# Designing a minibinder against a Rathayibacter low-complexity protein

The target was a low-complexity protein from Rathayibacter, or possibly one domain of it.

Target sequence: MRAAIPAPRLDPLRLDSLAEGFAGDLGAREHAEGLHFDGVDLTGVDLTAVSISECVLSAAVLSGAQLRAASVVESRVERIDVPGLSAARSRWRSVELLGSRLGSAELYESTLEQVRITDCKLGYVNLRGAALRDVLLERCTIDELDLGGATGARVRLVDCDVRSLELGGARLEHLDLRGAELHVLGGLDGLRGAALTELQLSLMLPLFAQHFGVQVLG

The binding site lay toward its C terminus. Helices presented the hydrophobic residues L188, L191, L201, L205, F208 and F212, and a loop added V214, V216 and L217. R171, E173, D189 and R192 supplied charge.

Starting binder sequence: SDEDDKKMENKILREFMIFYLQFLSDIDDLADNGPDDDEAEAFWDAWEKDLEKAYEDLKAEATNEELEEIALNLYEAVHKALREEYKKTFLN

The predicted pose of the binder on its target:
């Protein structure tokens, strides 16, 4: 194989001159544009199908907030600390998540396009059935990353520590795992076309044997 | 020696792992091109023959019955998994 592994294509965000946003500017099926939400309390707020465009959310309190089917476009989310993010079937395009902690993130069947996740500590990330295009995770620590059944292209992990990675049924073109430390891997069929280092391949031989139930020499 | 046996075991595992992953990539590429039944069958037949050849070569290189058993068990498990992937892709 001679082709370079294409990197995620991430356009820079230009988020300047934003007006001040208040919690009341956000609600189910409402639209917020061009606002900076700093320290707003959204505890338990129903944000189902909210549309957020050209916004920055800094240090927002999102415990119990419902973001199912939310659409977040050309926005930055930073310094949030959330026990559980409920955002199934949501759409994220041109979004940065920075310096944040999430105990869990329910994002199954979501669409992520041009998404960068940087300096985050993530517990359980559920991206089952998601569509991922141009996604970069860098300097993240992740307990469980479930990409079962995910589709798409150009997904890269750089300087990440991922305790458990699930890939069963995934169809990800140009999945670049070379920058990740992986401890447990499920669903080896999802590695079709993935980029791995020679060292990663050698360290994965016991996992391959285990996957097929084959006993190895003591 | 035990060191030589472990090296041979790793070779067996690596060759079957690479074969398994390459098959999965190639079957996806073929499926995207909309093959007819003859093209799909020819793909399986060629890969099945290549897998059997890889097994026979590793078996011939194995120096004891434990290594031969590992090669056989991997061959059978990988063959079964790839056949099921083929059926899912083209026969159902």
């Amino acid at each position: 194989m001679r082709a370079a592994i294409p990197a995620p294509r991430l356009d820079p965000l230009r988020l300047d001159s934003l007006a001040e946003g208040f919690a009341g500017d956000l609600g189910a099926r409402e639209h917020a544009e061009g606002l900076h939400f700093d320290g707003v309390d959204l505890t338990g707020v129903d944000l189902t199908a909210v549309s957020i465009s050209e916004c920055v959310l800094s240090a927002a309190v999102l415990s119990g907030a419902q973001l199912r089917a939310a659409s977040v476009v050309e926005s930055r989310v930073e310094r949030i600390d959330v026990p559980g993010l409920s955002a199934a079937r949501s759409r994220w395009r041109s979004v940065e998540l920075l310096g944040s902690r999430l105990g869990s993130a329910e994002l199954y069947e979501s669409t992520l396009e041009q998404v960068r996740i940087t300096d985050c500590k993530l517990g359980y990330v559920n991206l089952r059935g998601a569509a991922l295009r141009d996604v970069l995770l860098e300097r993240c620590t992740i307990d469980e990353l479930d990409l079962g059944g995910a589709t798409g292209a150009r997904v890269r992990l750089v300087d990440c520590d991922v305790r458990s990675l699930e890939l069963g049924g995934a169809r990800l073109e140009h999945l670049d795992l070379r920058g990740a430390e992986l401890h447990v891997l499920g669903g080896l069929d999802g590695l079709r076309g993935a980029a791995l280092t020679e060292l990663q391949l050698s360290l994965m031989l016991p996992l391959f044997a285990q996957h097929f139930g084959v006993q190895v020499l003591g | 020696s035990d060191e030589d046996d472990k090296k041979m075991e790793n070779k067996i595992l690596r060759e079957f792992m690479i074969f398994y992953l390459q098959f999965l990539s190639d079957i996806d590429d073929l499926a995207d091109n909309g093959p007819d039944d003859d093209e799909a069958e020819a793909f399986w037949d060629a890969w099945e023959k290549d897998l059997e050849k890889a097994y026979e070569d590793l078996k011939a290189e194995a120096t004891n019955e434990e290594l031969e058993e590992i090669a056989l068990n991997l061959y059978e498990a990988v063959h079964k998994a790839l056949r099921e992937e083929y059926k899912k892709t083209f026969l159902n």

This 92-residue minibinder met the site with helices 1 and 3. Each mutant was made from, and compared with, the best design so far, called the parent. All structures and effects on binding were computed rather than measured, so they may be mistaken.

## 1. F16L

The edit F16L, in binder helix 1, gave no clear predicted change. Phenylalanine had rested against target F208, and leucine did the same, suggesting that this contact did not require an aromatic ring. The parent was kept.

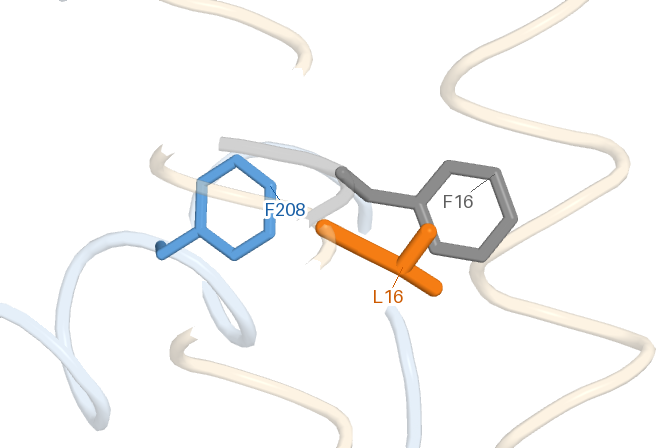
F16L beside target F208, with the old side chain in gray, the new one in orange and target residues in blue. In every panel, a dashed line is a polar contact in that particular model; some don't hold up in repeat predictions, and the text doesn't count them.

## 2. I27D

Predicted binding stayed about level with I27D, in helix 1. Isoleucine had only grazed target R192. Aspartate can pair with arginine, but here it found no lasting partner. Elsewhere, binder R14 lost its hydrogen bond to target S202, and binder I70 left target V216. The edit was not retained.

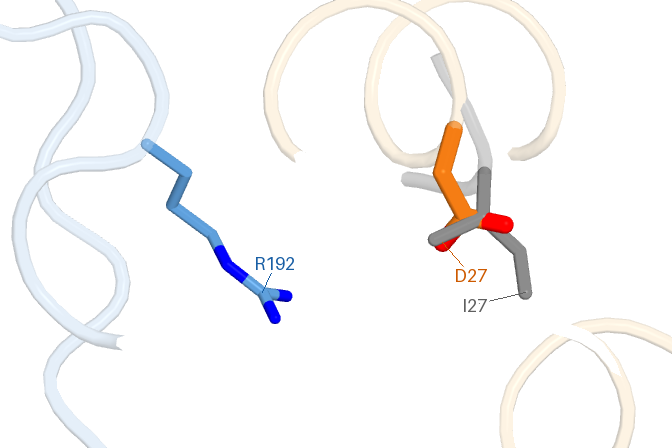
I27D near target R192.

## 3. K6L

K6L, early in helix 1, was also neutral in the prediction. Lysine and leucine each merely brushed target L217, so the position probably lay too far out for added hydrophobicity to help. The parent kept K6.

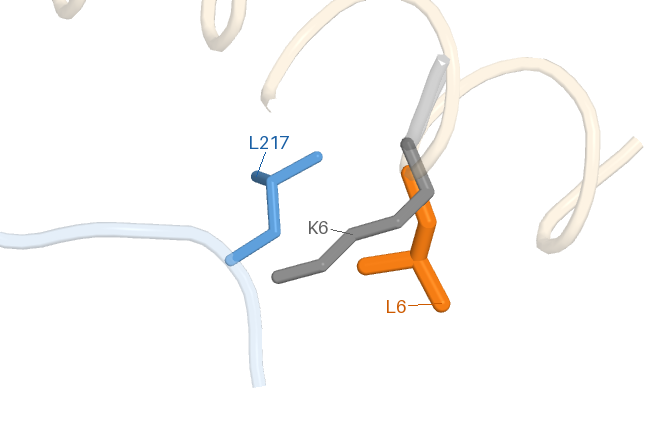
K6L and target L217.

## 4. V78L

In helix 3, V78L brought neither a predicted gain nor a loss. Valine had packed against target F212, and the longer leucine reached F208 as well. An added contact was not enough to improve the design, and V78 stayed.

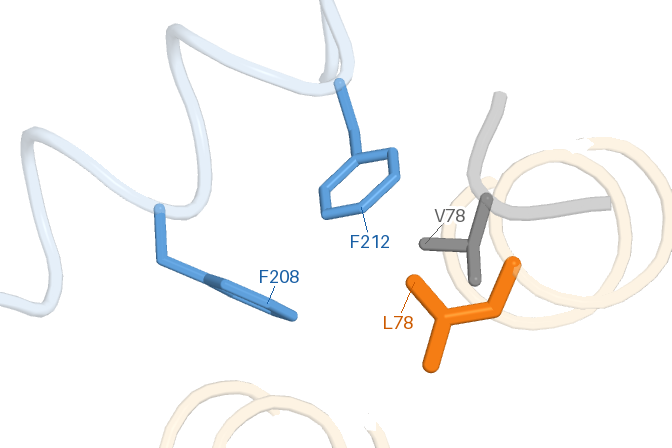
V78L with target F208 and F212.

## 5. L74D

A large predicted loss followed L74D, in helix 3. Leucine had sat against target F208 and V214, whereas aspartate scarcely reached V214. Binder R14, I70 and N73 also lost their packing against target L205, V216 and V214, respectively. Moving a carboxylate from water into hydrophobic surroundings is costly, which probably compounded the lost packing. The mutant was discarded.

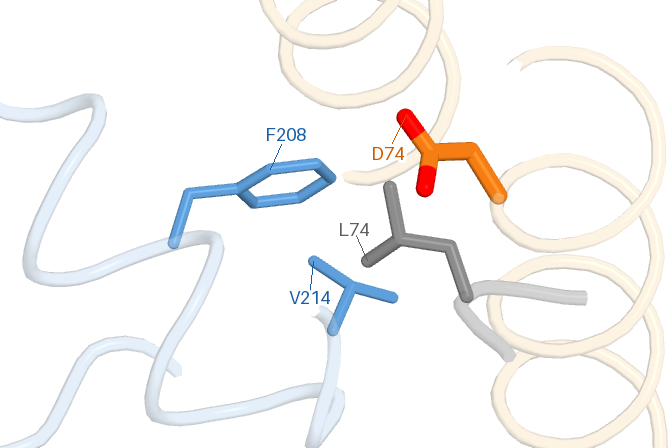
L74D beside target F208 and V214.

## 6. I27A and W47E

Together, I27A in helix 1 and W47E in helix 2 produced a predicted gain. Alanine gave up isoleucine's glancing contact with target R192, while position 47 had no consistent target partner before or after. Binder I18 picked up target L201, and binder R14 stopped packing against target L205.

These contacts did not explain the gain, and neither edit could be credited alone. Both passed into the new parent.

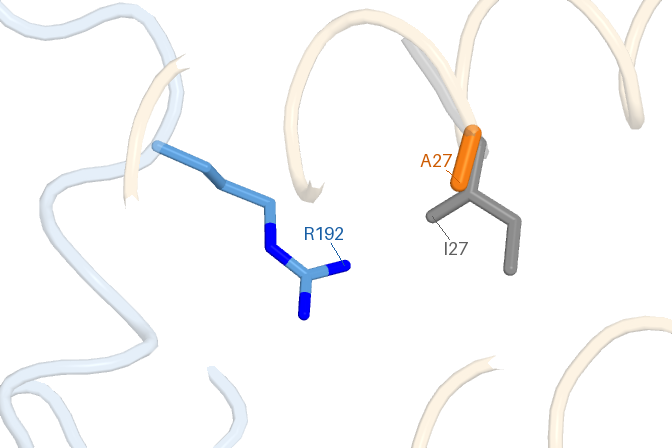
I27A near target R192.

## 7. L24E

L24E, in helix 1, caused a large predicted loss. Leucine had lain against target D189 and R192, but glutamate kept only R192. Binder R14 lost its hydrogen bond to target S202, and binder M17 and I18 parted from target M204 and L201, respectively.

Charged residues also have carbon surfaces on which a leucine can pack. Glutamate probably covered these less well and was repelled by D189. The parent kept L24.

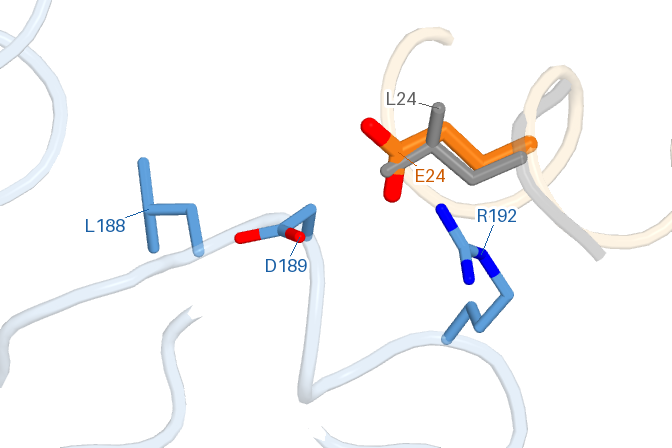
L24E among target L188, D189 and R192.

## 8. D5N and Y20H

The mutant carrying D5N and Y20H, both in helix 1, showed a large predicted loss. Asparagine settled against target L217, which aspartate had only skimmed. Histidine kept tyrosine's contacts with target F208 and F212. Binder M17 gained target L205, while binder I18 lost target L201.

The smaller, more polar histidine may have suited the phenylalanines less well, but neither edit was tested separately. Both were dropped.

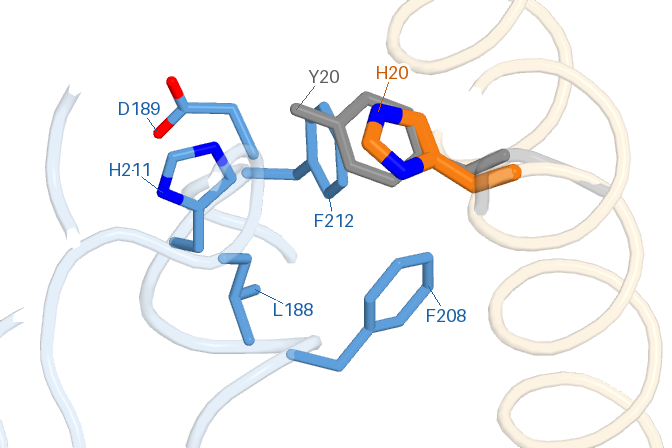
Y20H with target L188, D189, F208, H211 and F212.

## 9. A77M

With A77M, in helix 3, came a predicted loss. Both alanine and methionine touched target F212, so the longer side chain added no partner. The helix may have passed too close to that ring to accommodate more bulk. A77 was retained.

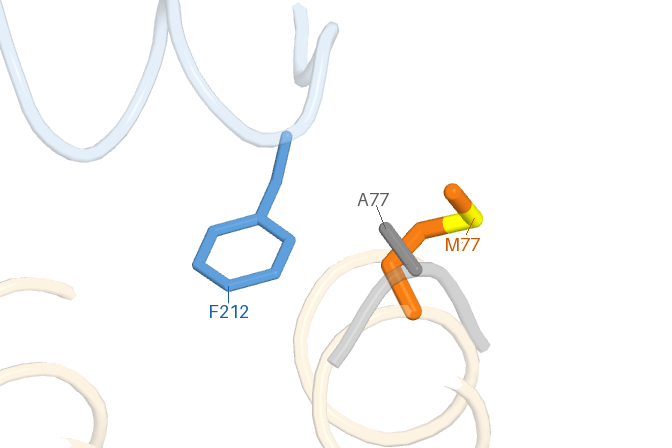
A77M beside target F212.

## 10. Y20W

Y20W, in helix 1, yielded a predicted gain. In the parent, tyrosine had packed against target F208 and F212. Tryptophan kept both and extended to L188, D189 and H211. Binder L13 also gained target F208, although binder M17 and I18 lost target L201.

The broad indole ring probably covered this largely hydrophobic surface more fully than tyrosine had. This mutant became the parent.

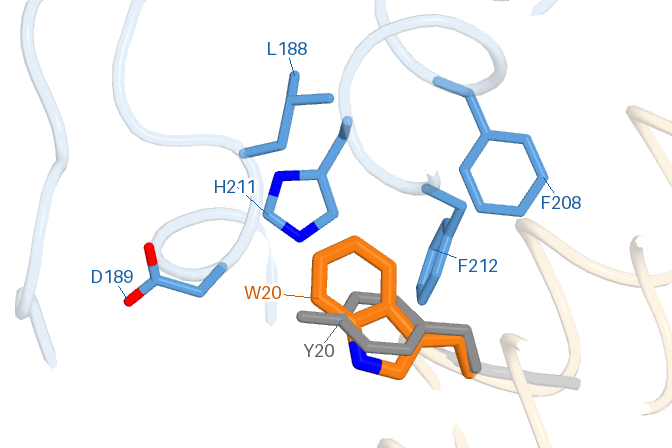
Y20W among target L188, D189, F208, H211 and F212.

## 11. A81Y

The helix 3 edit A81Y led to a predicted loss. Tyrosine, like alanine, packed only against target F212, while binder M17 regained target L201. As at position 77, one helical turn away, a larger side chain found nothing new to grip and may have crowded the interface. The parent was unchanged.

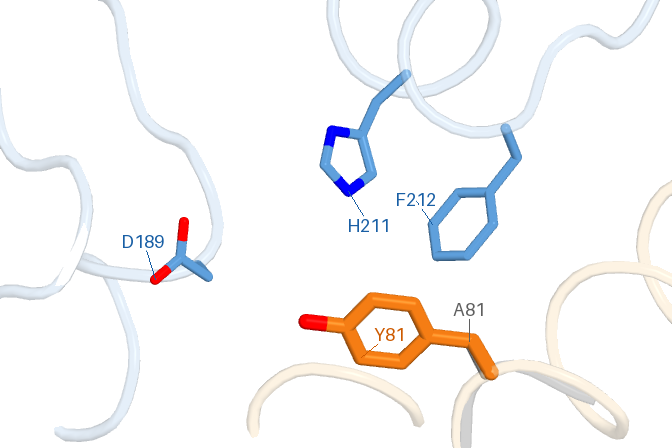
A81Y with target D189, H211 and F212.

## 12. M17S

A predicted gain came from M17S, in helix 1. Methionine had contacted target M204 and F208, and serine kept only F208. Binder I18 recovered target L201 and binder L21 reached F208, while binder L13, F16 and L74 lost contact with that ring.

The shorter side chain may have let helix 1 settle more favorably, although these mixed changes did not establish a cause. M17S was carried forward.

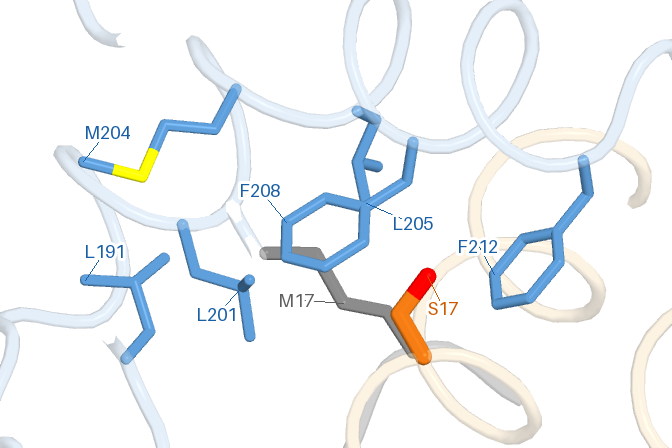
M17S amid target L191, L201, M204, L205, F208 and F212.

## 13. I18V

The prediction hardly moved with I18V, in helix 1. Isoleucine had packed against target L201, which the shorter valine only grazed. That contact apparently contributed little, and the parent kept I18.

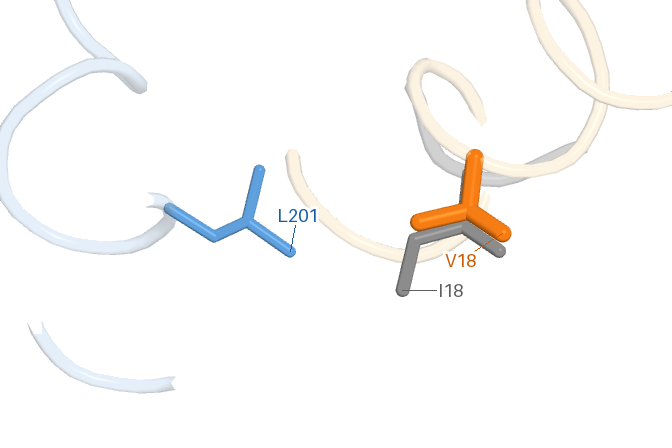
I18V beside target L201.

## 14. D28Y

D28Y, late in helix 1, resulted in a predicted loss. Aspartate had formed salt bridges with target R171 and R192 and packed against R192. Tyrosine leaned on R171, but an uncharged ring was apparently a poor substitute for those ion pairs. The edit was set aside.

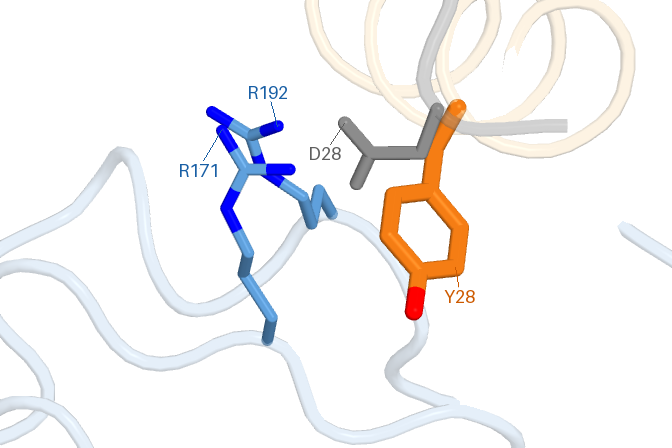
D28Y with target R171 and R192.

## 15. D28K

Reversing the same charge with D28K also gave a predicted loss. The salt bridges to target R171 and R192 disappeared, and lysine made no stable contact in their place. Binder K88 also came near the like-charged R192. Together with D28Y, this suggested that position 28 needed its negative charge. D28 stayed.

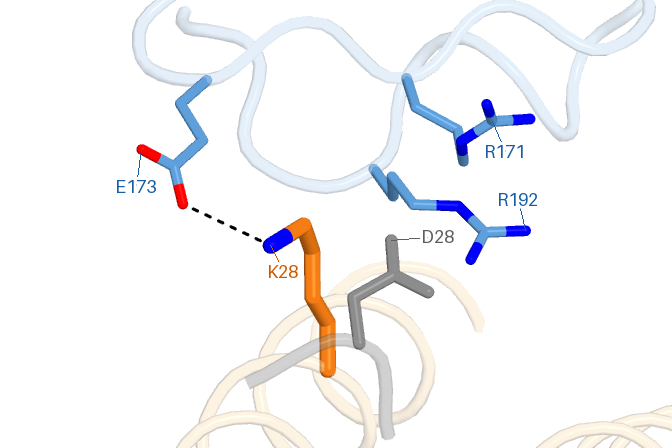
D28K near target R171, E173 and R192.

## The final design

The best design was mutant 12, which carried M17S, Y20W, I27A and W47E. It showed a large predicted gain over the starting binder, and its interface was modelled with confidence.

Final binder sequence: SDEDDKKMENKILREFSIFWLQFLSDADDLADNGPDDDEAEAFWDAEEKDLEKAYEDLKAEATNEELEEIALNLYEAVHKALREEYKKTFLN

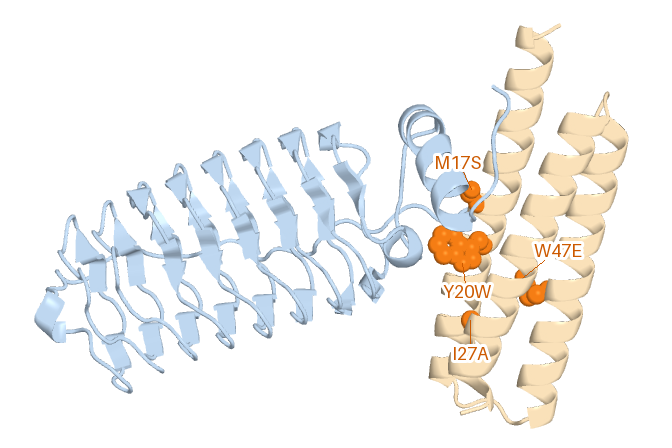
The final complex, with the target in pale blue, the binder in pale orange and side chains that differ from the start as orange spheres.

## What this target wants from a binder

The predictions favored hydrophobic coverage around target F208 and F212, with a broad aromatic ring at binder position 20 and leucine at 74. Leucine was also preferred to glutamate at 24, against target D189 and R192. Binder L13, L21 and I70 extended the packing, and E9 hydrogen-bonded to the backbone of target L217, but these positions were never varied.

Size had to match the position. Serine was favored over methionine at binder position 17, and alanine over the bulkier residues tried at 77 and 81. At position 28, the predictions favored an acidic side chain paired with target R171 and R192. Binder positions 6, 16, 18 and 78 tolerated the edits tried, while A27 and E47 were supported only as a pair.

The changes to avoid, according to the predictions, were negative charge at binder positions 24 and 74, added bulk at 77 and 81, removal of the acid at 28, and the combination of D5N with Y20H.